Q: The target is an archaeal DUF211 domain-containing protein, or possibly one domain of it: MAKGLIRIVLDILKPHEPTLPYFAKFLSEVNGVEGVNITLMEIDKETENIKVTMQGNDLNFEEISNAIEQYGGSIHSVDEVVAGKTMVEEVTTPQD

The binder is a nanobody, and our working design starts as: EVQLQASGGGLVQPGGSLRLSCAASGIDLEDYVASWYRQAPGKQREVVATILRNNRTIYQDSVEGRFTISRDMAKNTVYLQMNSLKPEDTAVYFCNAGKPRKGREQYWGQGTQVTVSS

Predicted starting complex, target first:
Amino acid sequence: MAKGLIRIVLDILKPHEPTLPYFAKFLSEVNGVEGVNITLMEIDKETENIKVTMQGNDLNFEEISNAIEQYGGSIHSVDEVVAGKTMVEEVTTPQD
Amino acid sequence: EVQLQASGGGLVQPGGSLRLSCAASGIDLEDYVASWYRQAPGKQREVVATILRNNRTIYQDSVEGRFTISRDMAKNTVYLQMNSLKPEDTAVYFCNAGKPRKGREQYWGQGTQVTVSS
Repeated sequence: MAKGLIRIVLDILKPHEPTLPYFAKFLSEVNGVEGVNITLMEIDKETENIKVTMQGNDLNFEEISNAIEQYGGSIHSVDEVVAGKTMVEEVTTPQD
Repeated sequence: EVQLQASGGGLVQPGGSLRLSCAASGIDLEDYVASWYRQAPGKQREVVATILRNNRTIYQDSVEGRFTISRDMAKNTVYLQMNSLKPEDTAVYFCNAGKPRKGREQYWGQGTQVTVSS
């Protein structure tokens, strides 16, 4: 199977519309995306800050970024990226 | 020049049906994600239905089961079939076509008024 990006975690600022359930369903339909988790981090009068985790196969960052922008979202940071055929989790270095 | 022409709105009784049309020129809708939005008086514009390039559909919970988004590539037109209409569906309806790629490309149609009243 193809390799590539298999997980990406994004910090996103978006307007309140659409709602998070609708937005999650929309993102889940992007090519290569097999699952989406959205967590609300902060909410204010006009916007909300959300953490979006996407997992799948051969994820296309530009395609994901464009989908987010279609609903007025902006990516504040890319907080985690995993690539390859194996999901590698962050490990704590026990030098201490 | 890209244009999206929305039509098919009108006055209908509760329980009735309407079919909205959004004809595109200057683009091939096959390459776009199409959506219908609505805006009721005093409310923010909201997305109610989306059809993806692979023909999968997404609906706002309040319209799922009553509204159907579809498209006809021969006519380069996207539709919203609205059944079992309720007074709460009263709004100006707008169509949108977007292409997810760098440089973000998005077009809006003019609104068409839907009024559900006895």

Where do they meet?

A: On a mostly helical surface. With each chain numbered sequentially, binder CDR2 lies against target Y22, K25, F26 and E29, while CDR3 reaches target N66, E69 and Q70. None of these binders has been made or tested, so every structure and outcome is a prediction.

Q: If S35→G + R101→H were the only differences from the working design, would binding remain the same?

A: No, it is predicted to decrease. Binder S35 in CDR1 only grazes target Y71, as R101 in CDR3 does target N66. The candidate has no reliable pose, and such light contacts don't explain the loss.

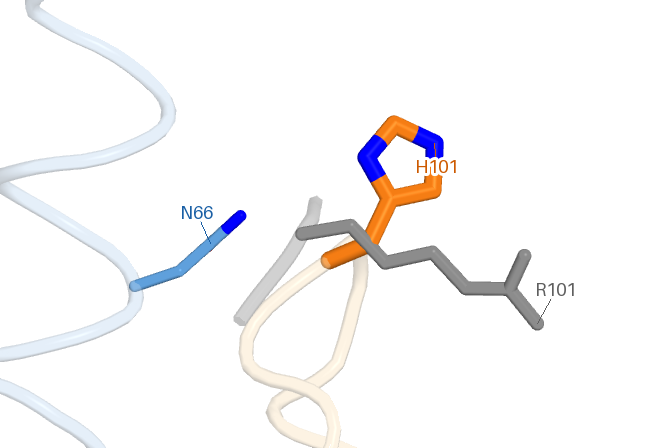
R101→H overlaid on the earlier pose near target N66, with the old side chain gray, the new one orange and target residues blue. The close-ups each come from a single predicted structure, whose polar contacts are dashed; the text goes by what most predictions agree on, which may be fewer bonds.

Q: Is V33→T + T50→F + P100→T a stronger binder than the working design?

A: No, it is predicted to be weaker, with no dependable placement. Binder V33 brushes target Q70, T50 hydrogen-bonds to target Y22 and Y71, and P100 rests against target N66. Replacing threonine's hydroxyl with a bulky ring could disrupt that bonding, but no mutation is isolated here.

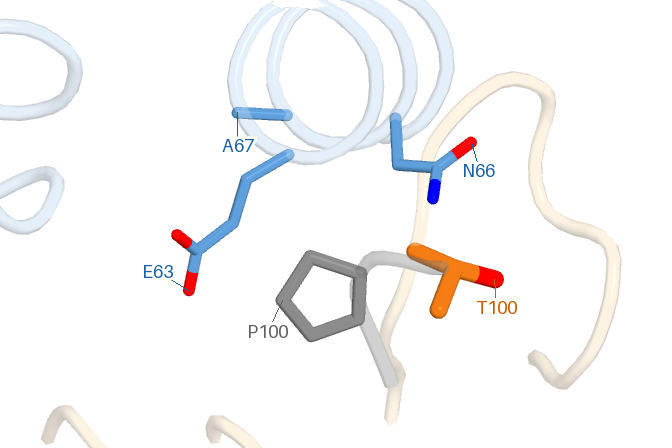
P100→T overlaid on the earlier pose beside target E63, N66 and A67.

Q: Does L52→K strengthen or weaken the complex?

A: It weakens the modelled complex and leaves the pose uncertain. Binder L52 in CDR2 lies against target F26 and E29. Lysine might pair with the glutamate, but a charged group probably makes poor cover for the phenylalanine ring.

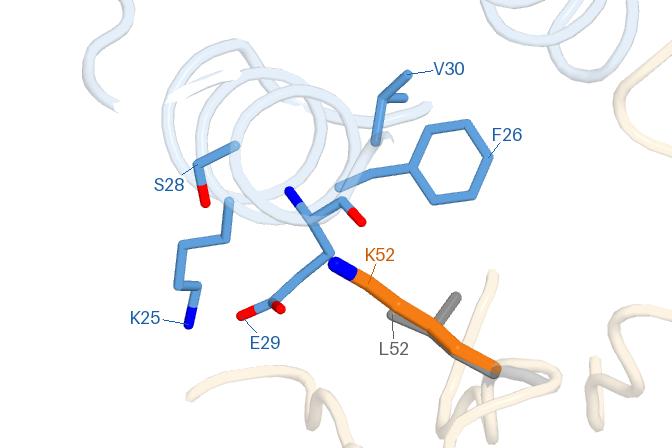
L52→K overlaid on the earlier pose near target K25, F26 and E29.

Q: What's the likely effect of L52→F + R53→S?

A: A large predicted gain, so this becomes the working design. Binder F52 keeps leucine's partners, target F26 and E29, and binder Q60 now meets target Y22. Position 53 has no consistent contact before or after. An aromatic ring may fit F26 better, although the serine could contribute indirectly.

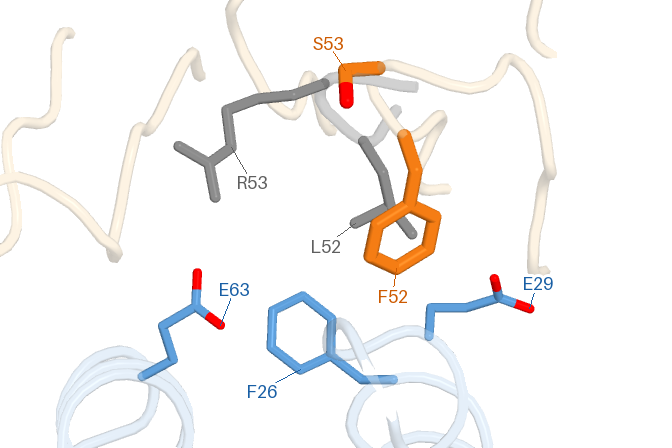
L52→F + R53→S with target F26, E29 and E63.

Q: With V33→Y + F52→T + G103→D, would binding stay the same?

A: No, it is predicted to fall sharply. Binder Y33 presses on target F26, which valine only skimmed, but T52 loses F26 and scarcely reaches target E29. Binder D103 gives up glycine's faint touch on target N66. New contacts from binder T50 to target Y71 and binder I58 to target E29 don't compensate. Losing the ring at 52 is a plausible cause.

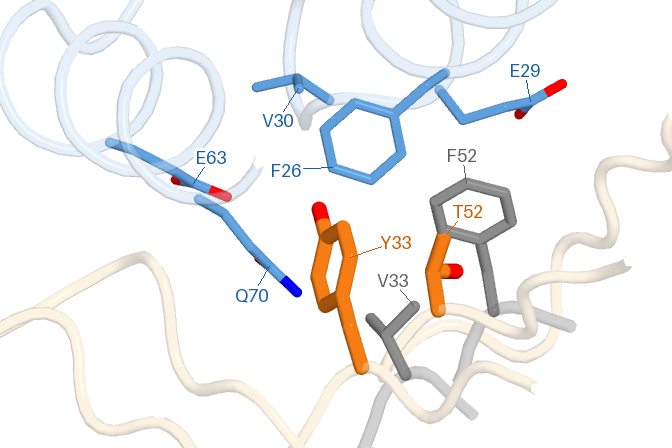
V33→Y + F52→T with target F26, E29 and Q70.

Q: Is F52→Y + R104→N a stronger binder?

A: No, it is computed to be far weaker, without a settled pose. Tyrosine adds a hydroxyl where binder F52 meets target F26 and E29. Asparagine removes the charge of binder R104, which lightly touches target N66 and E69. Either could matter.

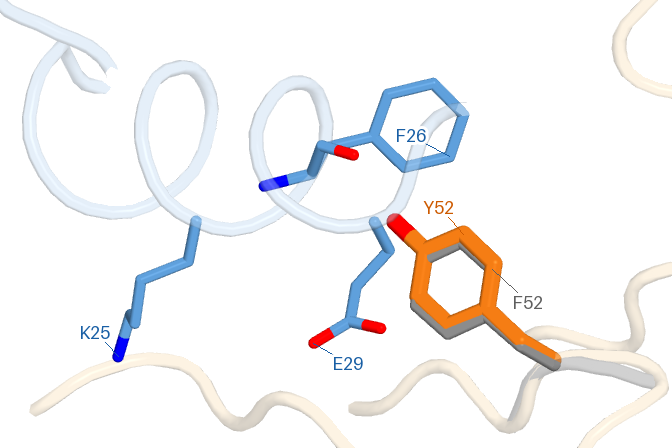
F52→Y overlaid on the earlier pose near target K25, F26 and E29.

Q: Does F52→D alone strengthen or weaken the complex?

A: It greatly weakens the predicted complex, and no clear pose emerges. Aspartate removes the ring covering target F26 and would put a negative charge beside target E29, both probably unfavorable.

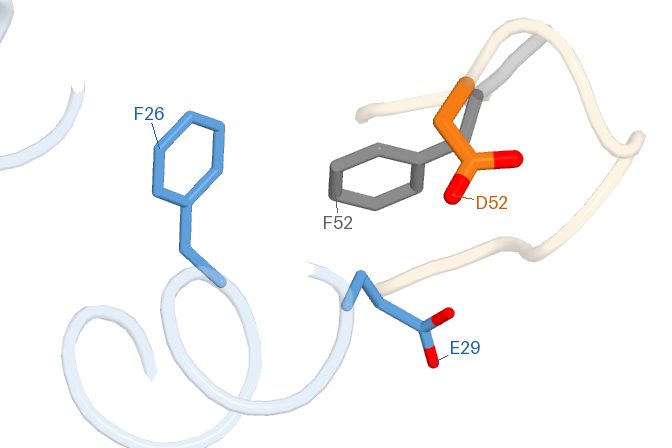
F52→D overlaid on the earlier pose beside target F26 and E29.

Q: What's the likely effect of F52→W + Y59→H + R104→N?

A: A large predicted loss, with no trustworthy placement. Tryptophan may be too big for the spot beside target F26 and E29. However, binder Y59, with its backbone hydrogen bond to target K25, and binder R104 change too, so size isn't established as the cause.

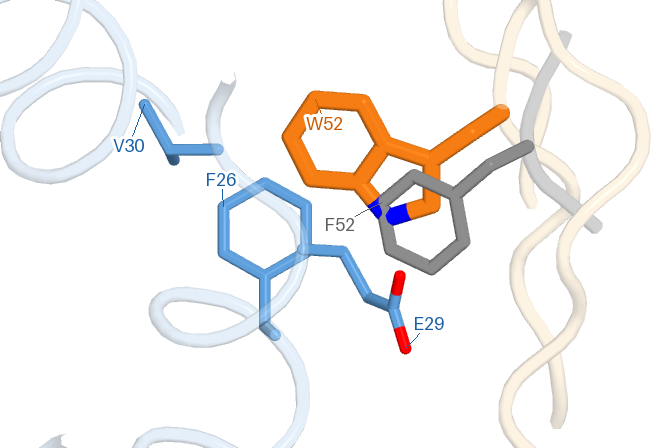
F52→W with target F26, E29 and V30.

Q: If P100→L were the only difference, would binding remain the same?

A: No, it is predicted to increase, and the mutation is kept. This CDR3 position retains its backbone hydrogen bond to target N66, while leucine adds packing against target N66 and A67. The longer nonpolar side chain seems to cover more of the helix.

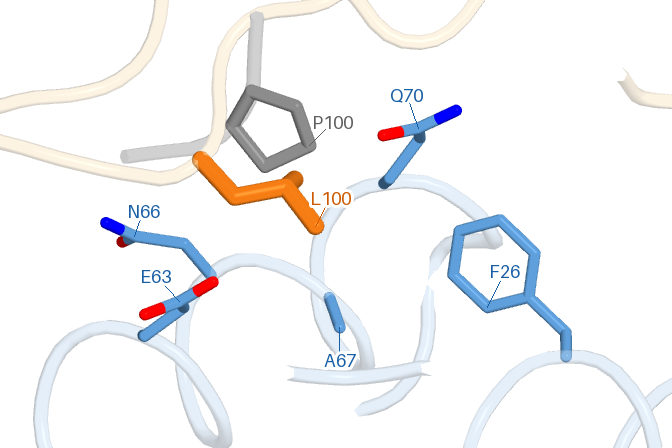
P100→L with target F26, E63, N66 and A67.

Q: Is R101→G + K102→P + Q106→N stronger than the working design?

A: Yes, it is predicted to be stronger, and all three carry forward. Binder position 101 trades packing on target E63 for light contact with E62, E63 and N66. Binder P102 grazes target E62, where lysine had no stable partner, and 106 still skims target Q70.

Elsewhere, binder Y37 and R104 gain hydrogen bonds to Q70, while binder Y59 loses its bond to target K25 and Q60 its packing on target Y22. Flexible glycine beside rigid proline may reshape CDR3 favorably.

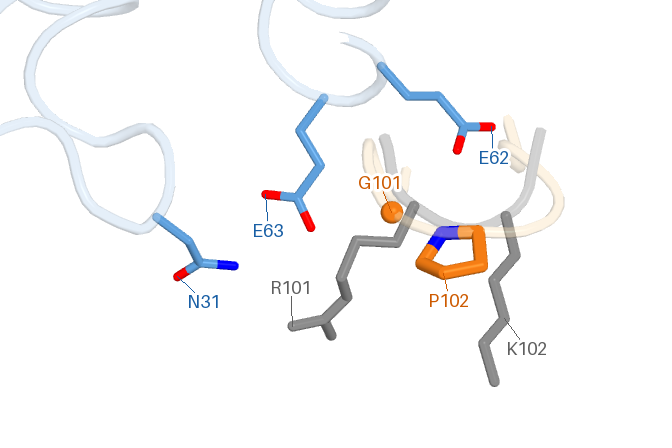
R101→G + K102→P with target N31, E62 and E63.

Q: Does N96→I + G101→V strengthen or weaken the complex?

A: It weakens it greatly in the prediction. Binder I96 loses asparagine's slight contact with target Q70. Binder V101 gains a backbone hydrogen bond to target N66, P102 settles against target E62, and Y59 regains its bond to target K25.

However, binder Y37 loses its bond to Q70, V47 its packing on target P18, and L100 its packing on N66. The two branched side chains may shift the whole fit.

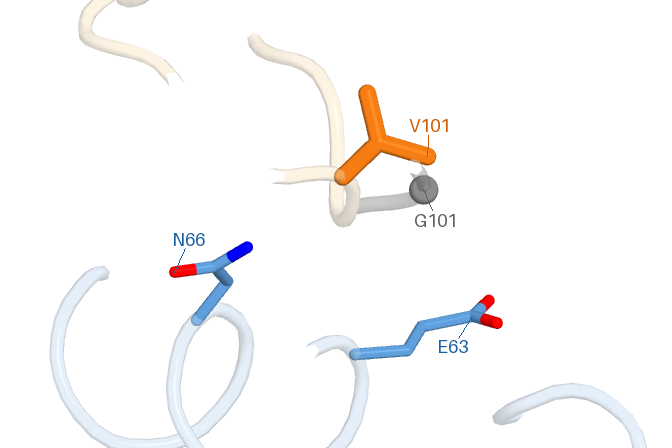
G101→V with target E63 and N66.

Q: What's the likely effect of T50→Y + F52→R + Y59→L?

A: A large loss is expected, and the pose is unresolved. Binder T50 bonds to target Y22 and, with F52, covers target F26, whereas Y59 only brushes Y22. Added bulk at 50 and charge at 52 could each spoil this patch.

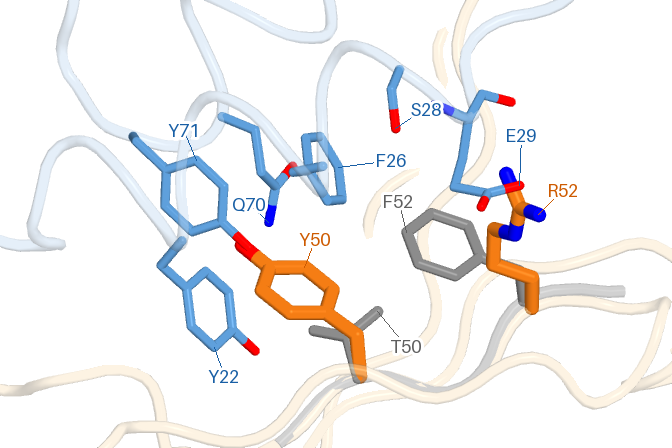
T50→Y + F52→R overlaid on the earlier pose near target Y22, F26, E29 and Y71.

Q: With only L100→T, would binding stay the same?

A: No, it is predicted to decrease. Threonine keeps the backbone bond to target N66 and the packing on N66 and A67, but lacks leucine's reach to target F26 and E63. Binder Y37 and R104 lose their bonds to target Q70, although binder Y59 and Q60 recover their earlier contacts. A shorter, more polar side chain apparently fills this space less well.

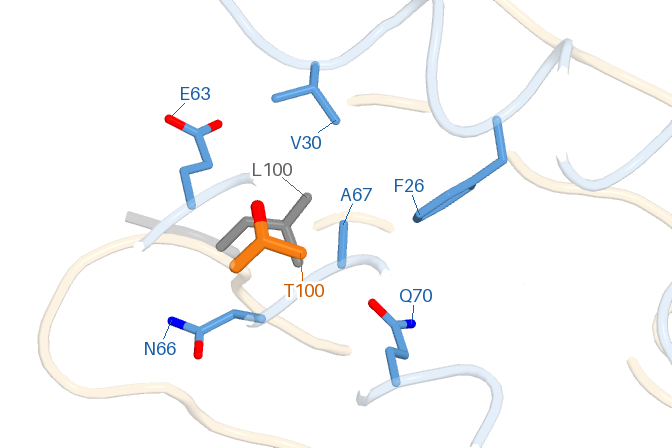
L100→T with target F26, E63, N66 and A67.

Q: Is F52→D + R56→T a stronger binder?

A: No, it is modelled as far weaker, with no convincing pose. Aspartate at 52 is already damaging alone, and threonine cannot make binder R56's salt bridge to target E29. Whether that adds to the loss is unclear.

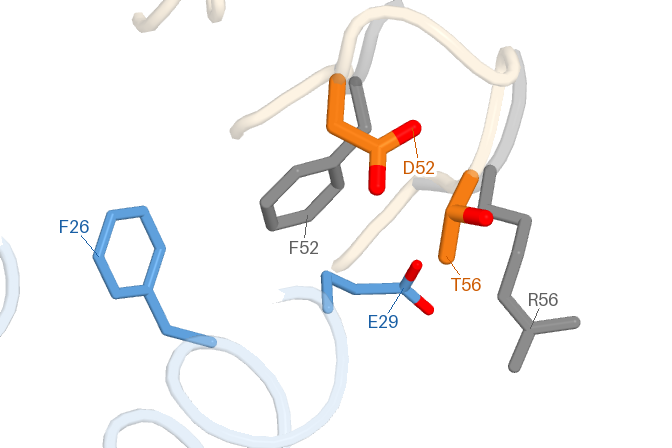
F52→D + R56→T overlaid on the earlier pose beside target F26 and E29.

Q: Does F52→Y + L100→T strengthen or weaken the complex?

A: It is predicted to weaken it greatly, leaving the placement in doubt. Binder F52 and L100 both lean on target F26, and both become more polar. The loss exceeds that of L100→T alone, suggesting that tyrosine's hydroxyl is unwelcome at 52.

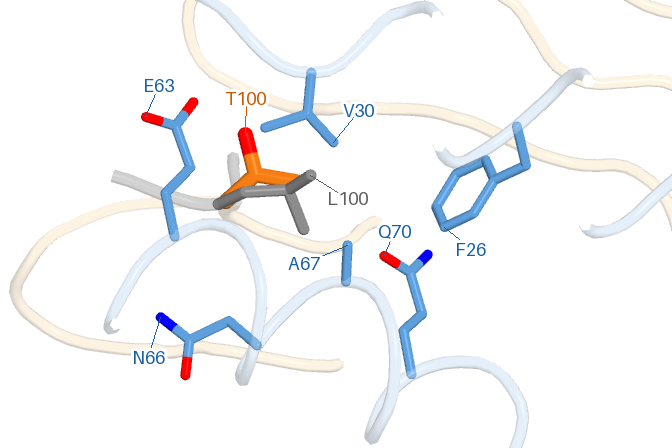
L100→T with target F26, V30, N66 and A67.

Q: What's the likely effect of R56→N + G98→V?

A: A predicted gain, and both mutations are kept. Binder N56 still lies against target E29, with a hydrogen bond replacing the salt bridge. Binder V98 rests on target Q70, where glycine had no lasting contact, and binder G103 gains a backbone hydrogen bond to target E62. Valine may fill a gap, but the credit can't be divided.

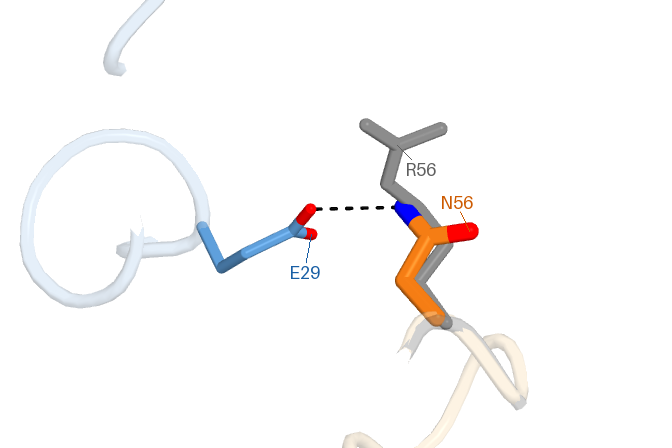
R56→N with target E29.

Q: Which design comes out best overall?

A: The one carrying L52→F + R53→S + R56→N + G98→V + P100→L + R101→G + K102→P + Q106→N. It has a confidently modelled interface and is predicted to bind far better than the start. Its sequence is: EVQLQASGGGLVQPGGSLRLSCAASGIDLEDYVASWYRQAPGKQREVVATIFSNNNTIYQDSVEGRFTISRDMAKNTVYLQMNSLKPEDTAVYFCNAVKLGPGRENYWGQGTQVTVSS

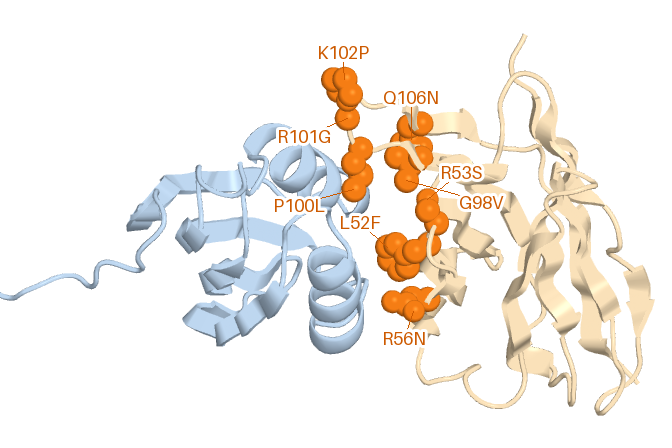
The whole final complex, with the target pale blue, the binder pale orange and side chains that differ from the start as orange spheres.

Q: What does this target want from a binder?

A: The predictions favor nonpolar cover for target F26 and the neighboring helix, with phenylalanine at binder 52 and leucine at 100. Binder V47, T50 and I58 extend the interface over target Y22.

Around that patch they favor polar partners: binder N54 and N56 for target E29, and binder Y37, N96, R104 and N106 for target Q70, with R104 also pairing with target E69. Binder V98, G101 and P102 are favored too, though only seen in combinations.

At binder 52, the predictions argue against charged residues and, less directly, threonine, tyrosine and tryptophan. They also disfavor threonine at 100. Aromatics at 50 and N96→I + G101→V are best avoided as well, although their individual effects are unresolved.